# Nanobody substitutions against Clostridium perfringens aspartate aminotransferase

Target sequence: MKKEFKARRDFMVDRINSINNLSCVKPKGAFYVMVNISKVLNKEIEGKVIKDSLTFSDLLLEKEKVAVIPGIAFGVDNFIRLSYATSMENIKNGLDRIEKFVNLVK

Starting nanobody, numbered sequentially along the chain: QVQLQESGGGLVQAGGSLRLSCAASGSISRIRYPGWYRQAPGKQREFVAISFKDYEFYAGSVKGRFTISRDNAKNTVYLQMNSLEPEDTAVYYCNVYMKKTQYWGQGTQVTVSA

Backbone model:
Amino acid sequence: MKKEFKARRDFMVDRINSINNLSCVKPKGAFYVMVNISKVLNKEIEGKVIKDSLTFSDLLLEKEKVAVIPGIAFGVDNFIRLSYATSMENIKNGLDRIEKFVNLVK
Amino acid sequence: QVQLQESGGGLVQAGGSLRLSCAASGSISRIRYPGWYRQAPGKQREFVAISFKDYEFYAGSVKGRFTISRDNAKNTVYLQMNSLEPEDTAVYYCNVYMKKTQYWGQGTQVTVSA
């Protein structure tokens, strides 16, 4: 249990840092990772300008059906929060969908 | 450019075993997150297994029966499939990352007869 949660965390961190325009720092709390979206802000995805973490999170859910928590909820509007308290399959699929979404940046 | 080629598929009776191979060729760099997926007729492609560092993760339906492994010297990823069931019938695809690019193989057919 503890060993598998660590592995999911480490996979998520490694995978996010390999996605163009995304990065993350080591998590401070259990079960989630804060992802820096600064390089996507003020750019356009599918005709919408990504002006803040809420706009990013709403459009991601609409287009790729991936739910994340916008960083504005924690006072850090250039971040989003992802959970690794789920299956490895869900983590892999979710990160692939996030990558697809972010690669649409114009 | 990188190409992935799966092999080792075929027809096998229920309860049997197969070993799939996925050989990488071309402009090879470090293989990251080697994995296997499958697509049964009329279904979406589904996750089977992925390897990360010393960890291996499996779909629930194959856990305990399938084993992912790799041979770094040959740039080859394997899937050992034991106790095969007719529900394992699918085209099997390998998937890897090199640098920031995801690569998929062309697939190999696995057919498990009752």

All structures and binding changes here are computed predictions, not laboratory measurements.

## F57R

Binder F57, in CDR2, packs against target E4, A7 and M88. Applied to the starting design, F57R is predicted to be strongly detrimental to binding. No reliable pose emerges. Arginine could pair with target E4, but probably cannot replace a flat, nonpolar ring against alanine and methionine.

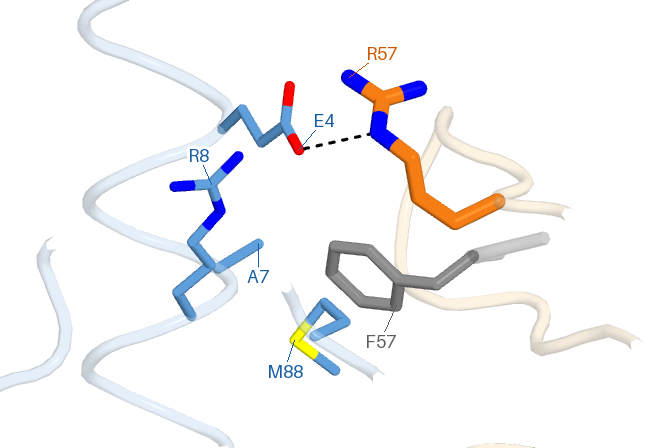
F57R near target E4, A7, R8 and M88, with the old side chain gray, the new one orange and target residues blue. Only one of the repeated predictions is pictured each time, with dashes for its possible hydrogen bonds; some don't hold up in repeat predictions, and the text doesn't count them.

## F57V + K100G

The same ring becomes valine, while CDR3 residue K100, hydrogen-bonded to target N20, becomes glycine. Against the baseline, still the starting design, this variant loses heavily on predicted affinity. Its placement is uncertain. Valine may be too short to cover the patch, and glycine removes the lysine's bonding group, but their effects cannot be separated.

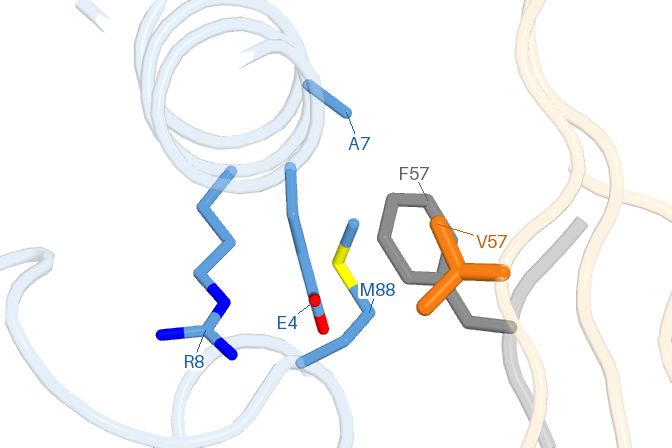
F57V beside target E4, A7, R8 and M88.

## R32K + Q102K

Binder R32 (CDR1) forms a salt bridge with target D14, and Q102 (CDR3) only grazes target R15, K92, D96 and E99. With lysine at both positions, the nanobody is likely a poorer binder than the baseline. The model cannot place it confidently. R32K keeps its charge, whereas Q102K adds one beside both basic and acidic residues, a possible but unproven cause.

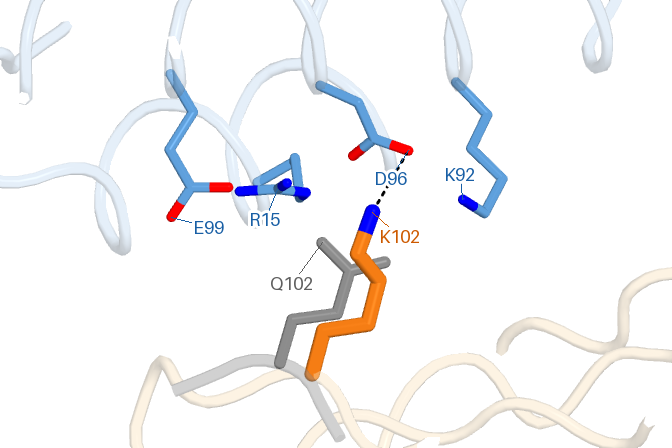
Q102K among target R15, K92, D96 and E99.

## I50V + F57Y

This variant shortens CDR2 residue I50, which rests on target F11 and K92, and adds a hydroxyl to the F57 ring over target A7 and M88. Predicted binding is greatly diminished, with no dependable pose. Either change could disturb a close nonpolar fit.

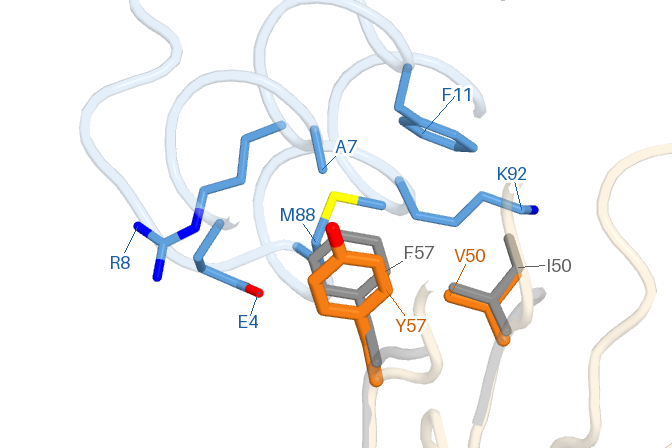
I50V and F57Y with target E4, A7, R8, F11, M88 and K92.

## Y33M + I50T

Binder Y33 (CDR1) lies against target F11, D14 and R15 and hydrogen-bonds to D14, while I50 touches target F11 and K92. Together, Y33M and I50T are predicted to be very harmful to binding. The docking is unresolved. Losing a ring and making position 50 smaller and more polar may jointly weaken packing around target F11.

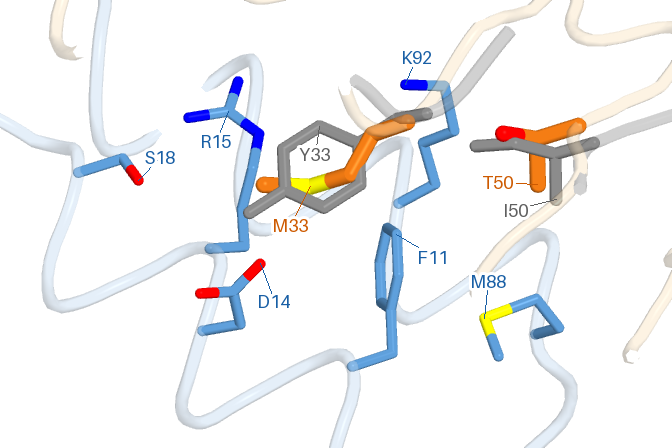
Y33M and I50T near target F11, D14, R15, S18, M88 and K92.

## Y97K

In CDR3, Y97 packs against target R15 and hydrogen-bonds to it and to target D96. Against the baseline, Y97K wins on predicted affinity and is carried forward.

The lysine forms a salt bridge with target E99 and hydrogen-bonds to the side chain and backbone of target S18. Binder Q102 gains hydrogen bonds to target D96 and E99, and framework Y37 now packs on target K92. These gains apparently outweigh the like charge of nearby target R15 and the lost contact between binder F57 and target E4.

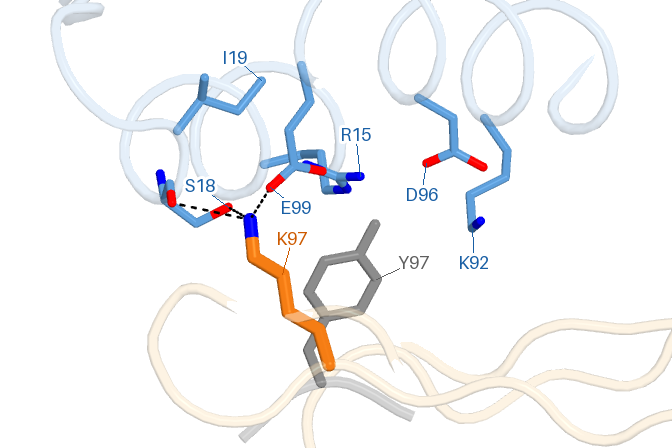
Y97K amid target R15, S18, I19, K92, D96 and E99.

## F52Y

CDR2 residue F52 rests on target D10, F11 and D14. F52Y likely makes a poorer binder than the Y97K baseline.

The tyrosine keeps that packing and hydrogen-bonds to D14 and the backbone of D10 and F11, while binder K53 gains a salt bridge with target D10. However, binder R32 and Y33 lose their bonds to the D14 side chain. The new hydroxyl may displace existing partners, so extra bonds at one position need not help overall.

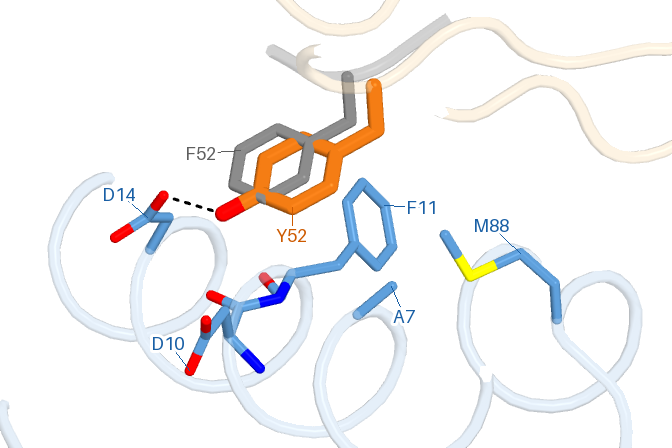
F52Y beside target A7, D10, F11, D14 and M88.

## Y33A + Y55W

Binder Y33 packs on target F11, D14 and R15 and bonds to D14, and Y55 (CDR2) lies over target K3 and A7. Modelled binding falls sharply with alanine and tryptophan in their places, and no trustworthy pose remains. Alanine may leave a gap, or tryptophan may crowd the helix.

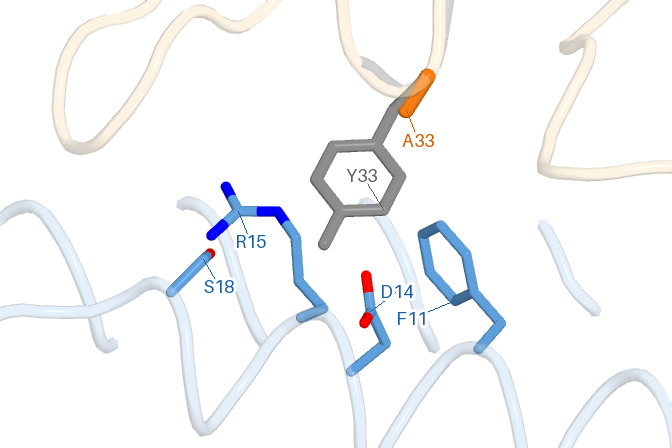
Y33A laid onto the earlier design's pose, with target F11, D14, R15 and S18.

## F57D + N95R

Binder F57 now touches target A7 and M88, and N95 (CDR3) hydrogen-bonds to target K92. The pair F57D + N95R is predicted to be highly detrimental. The complex is poorly defined. A carboxylate on a nonpolar patch and an arginine facing a lysine are both plausible liabilities.

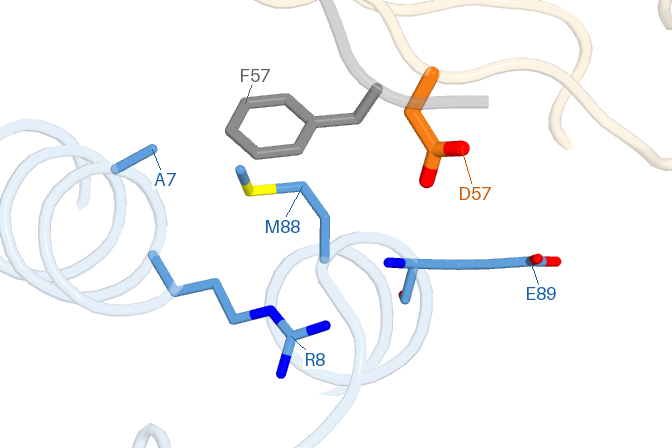
F57D near target A7, R8, M88 and E89.

## R32K + P34G

Binder R32 pairs with target D14, while its CDR1 neighbor P34 makes no lasting target contact. This variant beats the baseline on predicted affinity and replaces it.

K32 keeps the salt bridge, and G34 also has no steady contact. Binder Y33 leaves target D14, packs on target K92 and hydrogen-bonds to target R15, while Y37 gains a hydrogen bond to target N93. Exchanging rigid proline for flexible glycine may let the loop resettle, although neither substitution is tested alone.

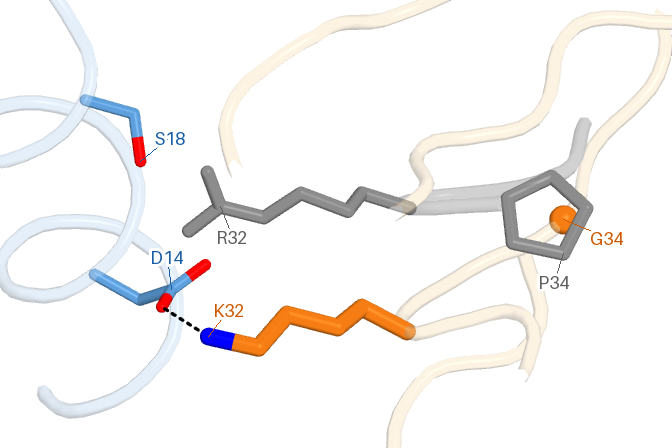
R32K and P34G with target D14 and S18.

## Y33F + Q102E

Binder Y33 now packs on target F11 and K92 and bonds to R15, and Q102 hydrogen-bonds to target K92 and D96. With Y33F + Q102E, the nanobody is likely a much poorer binder than the baseline.

F33 retains the packing but lacks the hydrogen bond. E102 forms salt bridges with target R15 and K92, yet sits near the like charges of D96 and E99. Repulsion, the missing hydroxyl or both could be responsible.

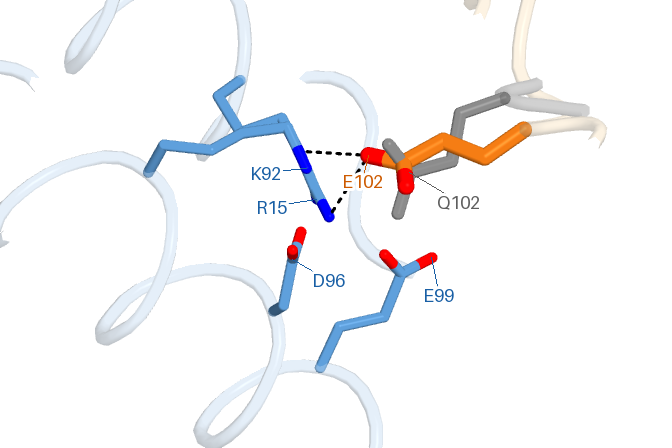
Q102E among target R15, K92, D96 and E99.

## F52N

Here asparagine replaces binder F52, which covers target D10 and F11. Predicted binding is greatly reduced, and the nanobody finds no settled position. A small amide probably cannot reproduce the ring's packing against F11.

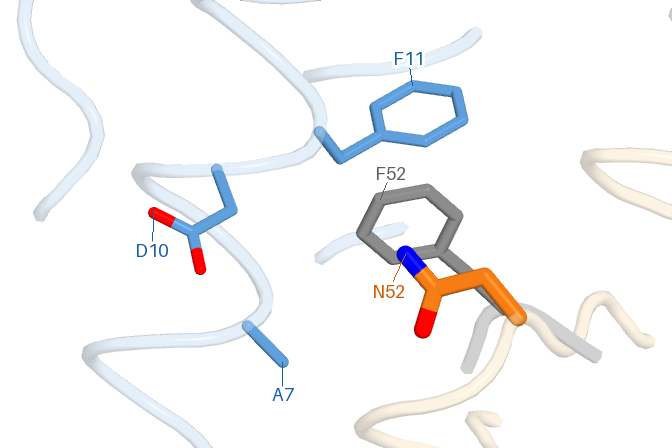
F52N laid onto the earlier design's pose, with target A7, D10 and F11.

## Q102D

Binder Q102 bridges target K92 and D96 through hydrogen bonds. On its own, Q102D is predicted to be strongly detrimental to binding.

The aspartate pairs with K92 but lies close to the negative D96. Binder K32 and K97 both lose salt bridges with target D14, and K97 ends up near target R15. Neutral glutamine, which both donates and accepts hydrogen bonds, seems better suited to this mixed patch than either charge.

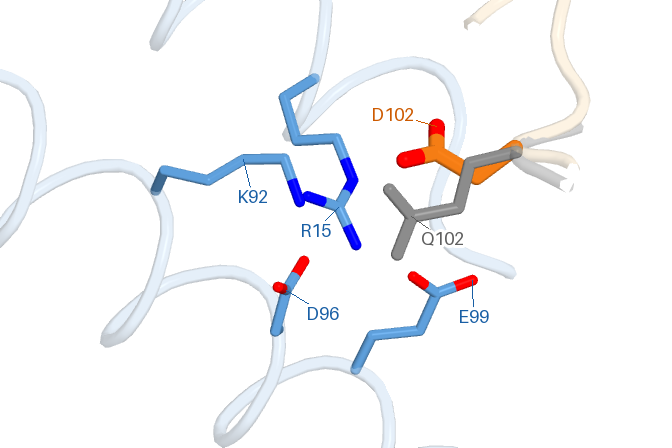
Q102D among target R15, K92, D96 and E99.

## F52H

Histidine replaces the binder's F52 ring against target D10 and F11. The variant loses to the baseline on predicted affinity by a wide margin and has no reliable pose. Since tyrosine and asparagine also fall short, the site appears to prefer a wholly nonpolar ring.

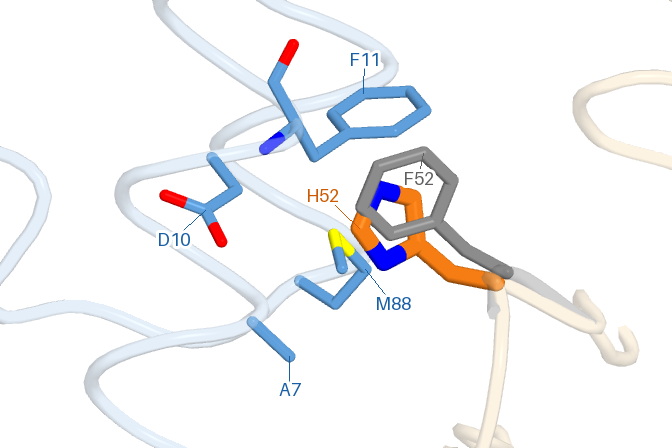
F52H laid onto the earlier design's pose, with target A7, D10, F11 and M88.

## K32N + Y55N

Binder K32 forms a salt bridge with target D14, and Y55 packs on target K3 and A7. With asparagine at both, the nanobody is likely a better binder and becomes the baseline.

N32 hydrogen-bonds to D14, N55 still touches K3 and A7, and binder Y37 packs on target K92. Neither the charge nor the ring seems essential, but these contacts do not clearly explain the gain or show which substitution supplies it.

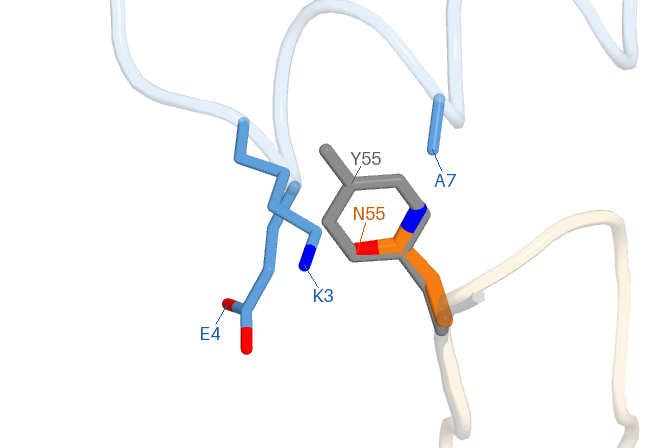
Y55N beside target K3, E4 and A7.

## Y33V

Valine replaces binder Y33, which lies against target F11 and K92. Binding is predicted to drop steeply, with no confident placement. A short, branched side chain probably cannot span the two residues.

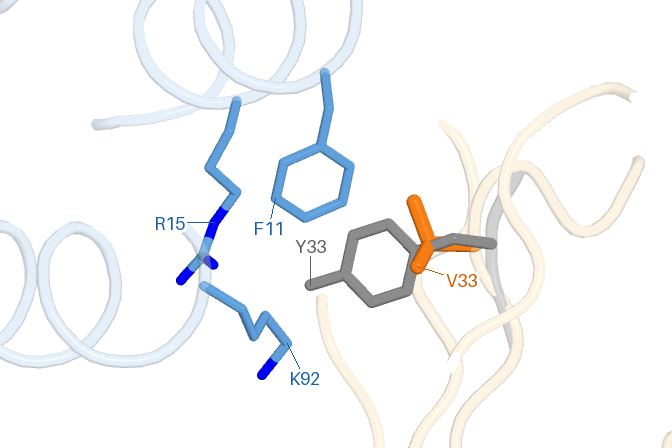
Y33V laid onto the earlier design's pose, with target F11, R15 and K92.

## The best design and what the target favors

The best design carries R32N + P34G + Y55N + Y97K. Its modelled interface is confident, and it is predicted to bind far better than the starting nanobody.

Final sequence: QVQLQESGGGLVQAGGSLRLSCAASGSISRINYGGWYRQAPGKQREFVAISFKDNEFYAGSVKGRFTISRDNAKNTVYLQMNSLEPEDTAVYYCNVKMKKTQYWGQGTQVTVSA

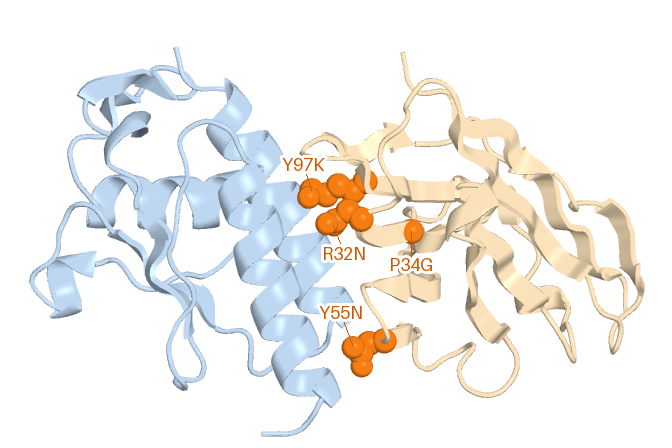
The whole final complex, with the target pale blue, the binder pale orange and side chains that differ from the start as orange spheres.

The predictions favor a largely nonpolar core on this helical surface. Binder Y33, I50 and F52 surround target F11, F57 covers target E4, A7 and M88, and framework F47 and Y37 rest on target E89 and K92, respectively. Tyrosine at 33, isoleucine at 50 and phenylalanine at 52 and 57 are best kept, although the evidence for I50 comes only from paired substitutions.

Around that core, the predictions favor well-placed polar groups. Lysine at 97 is the only isolated improvement, and in the final model it pairs with target D14, packs on R15 and bonds to S18. Binder K53 pairs with target D10, and neutral amides serve at 32 (target D14), 95 (target K92) and 102 (target K92 and D96). Asparagine suffices at 55, and glycine at 34 accompanies a predicted gain.

The changes to avoid, on these predictions, are shrinking the core side chains, adding polarity at 52 or 57, and placing a charge at 102, where a salt bridge to one target residue can bring repulsion from the next.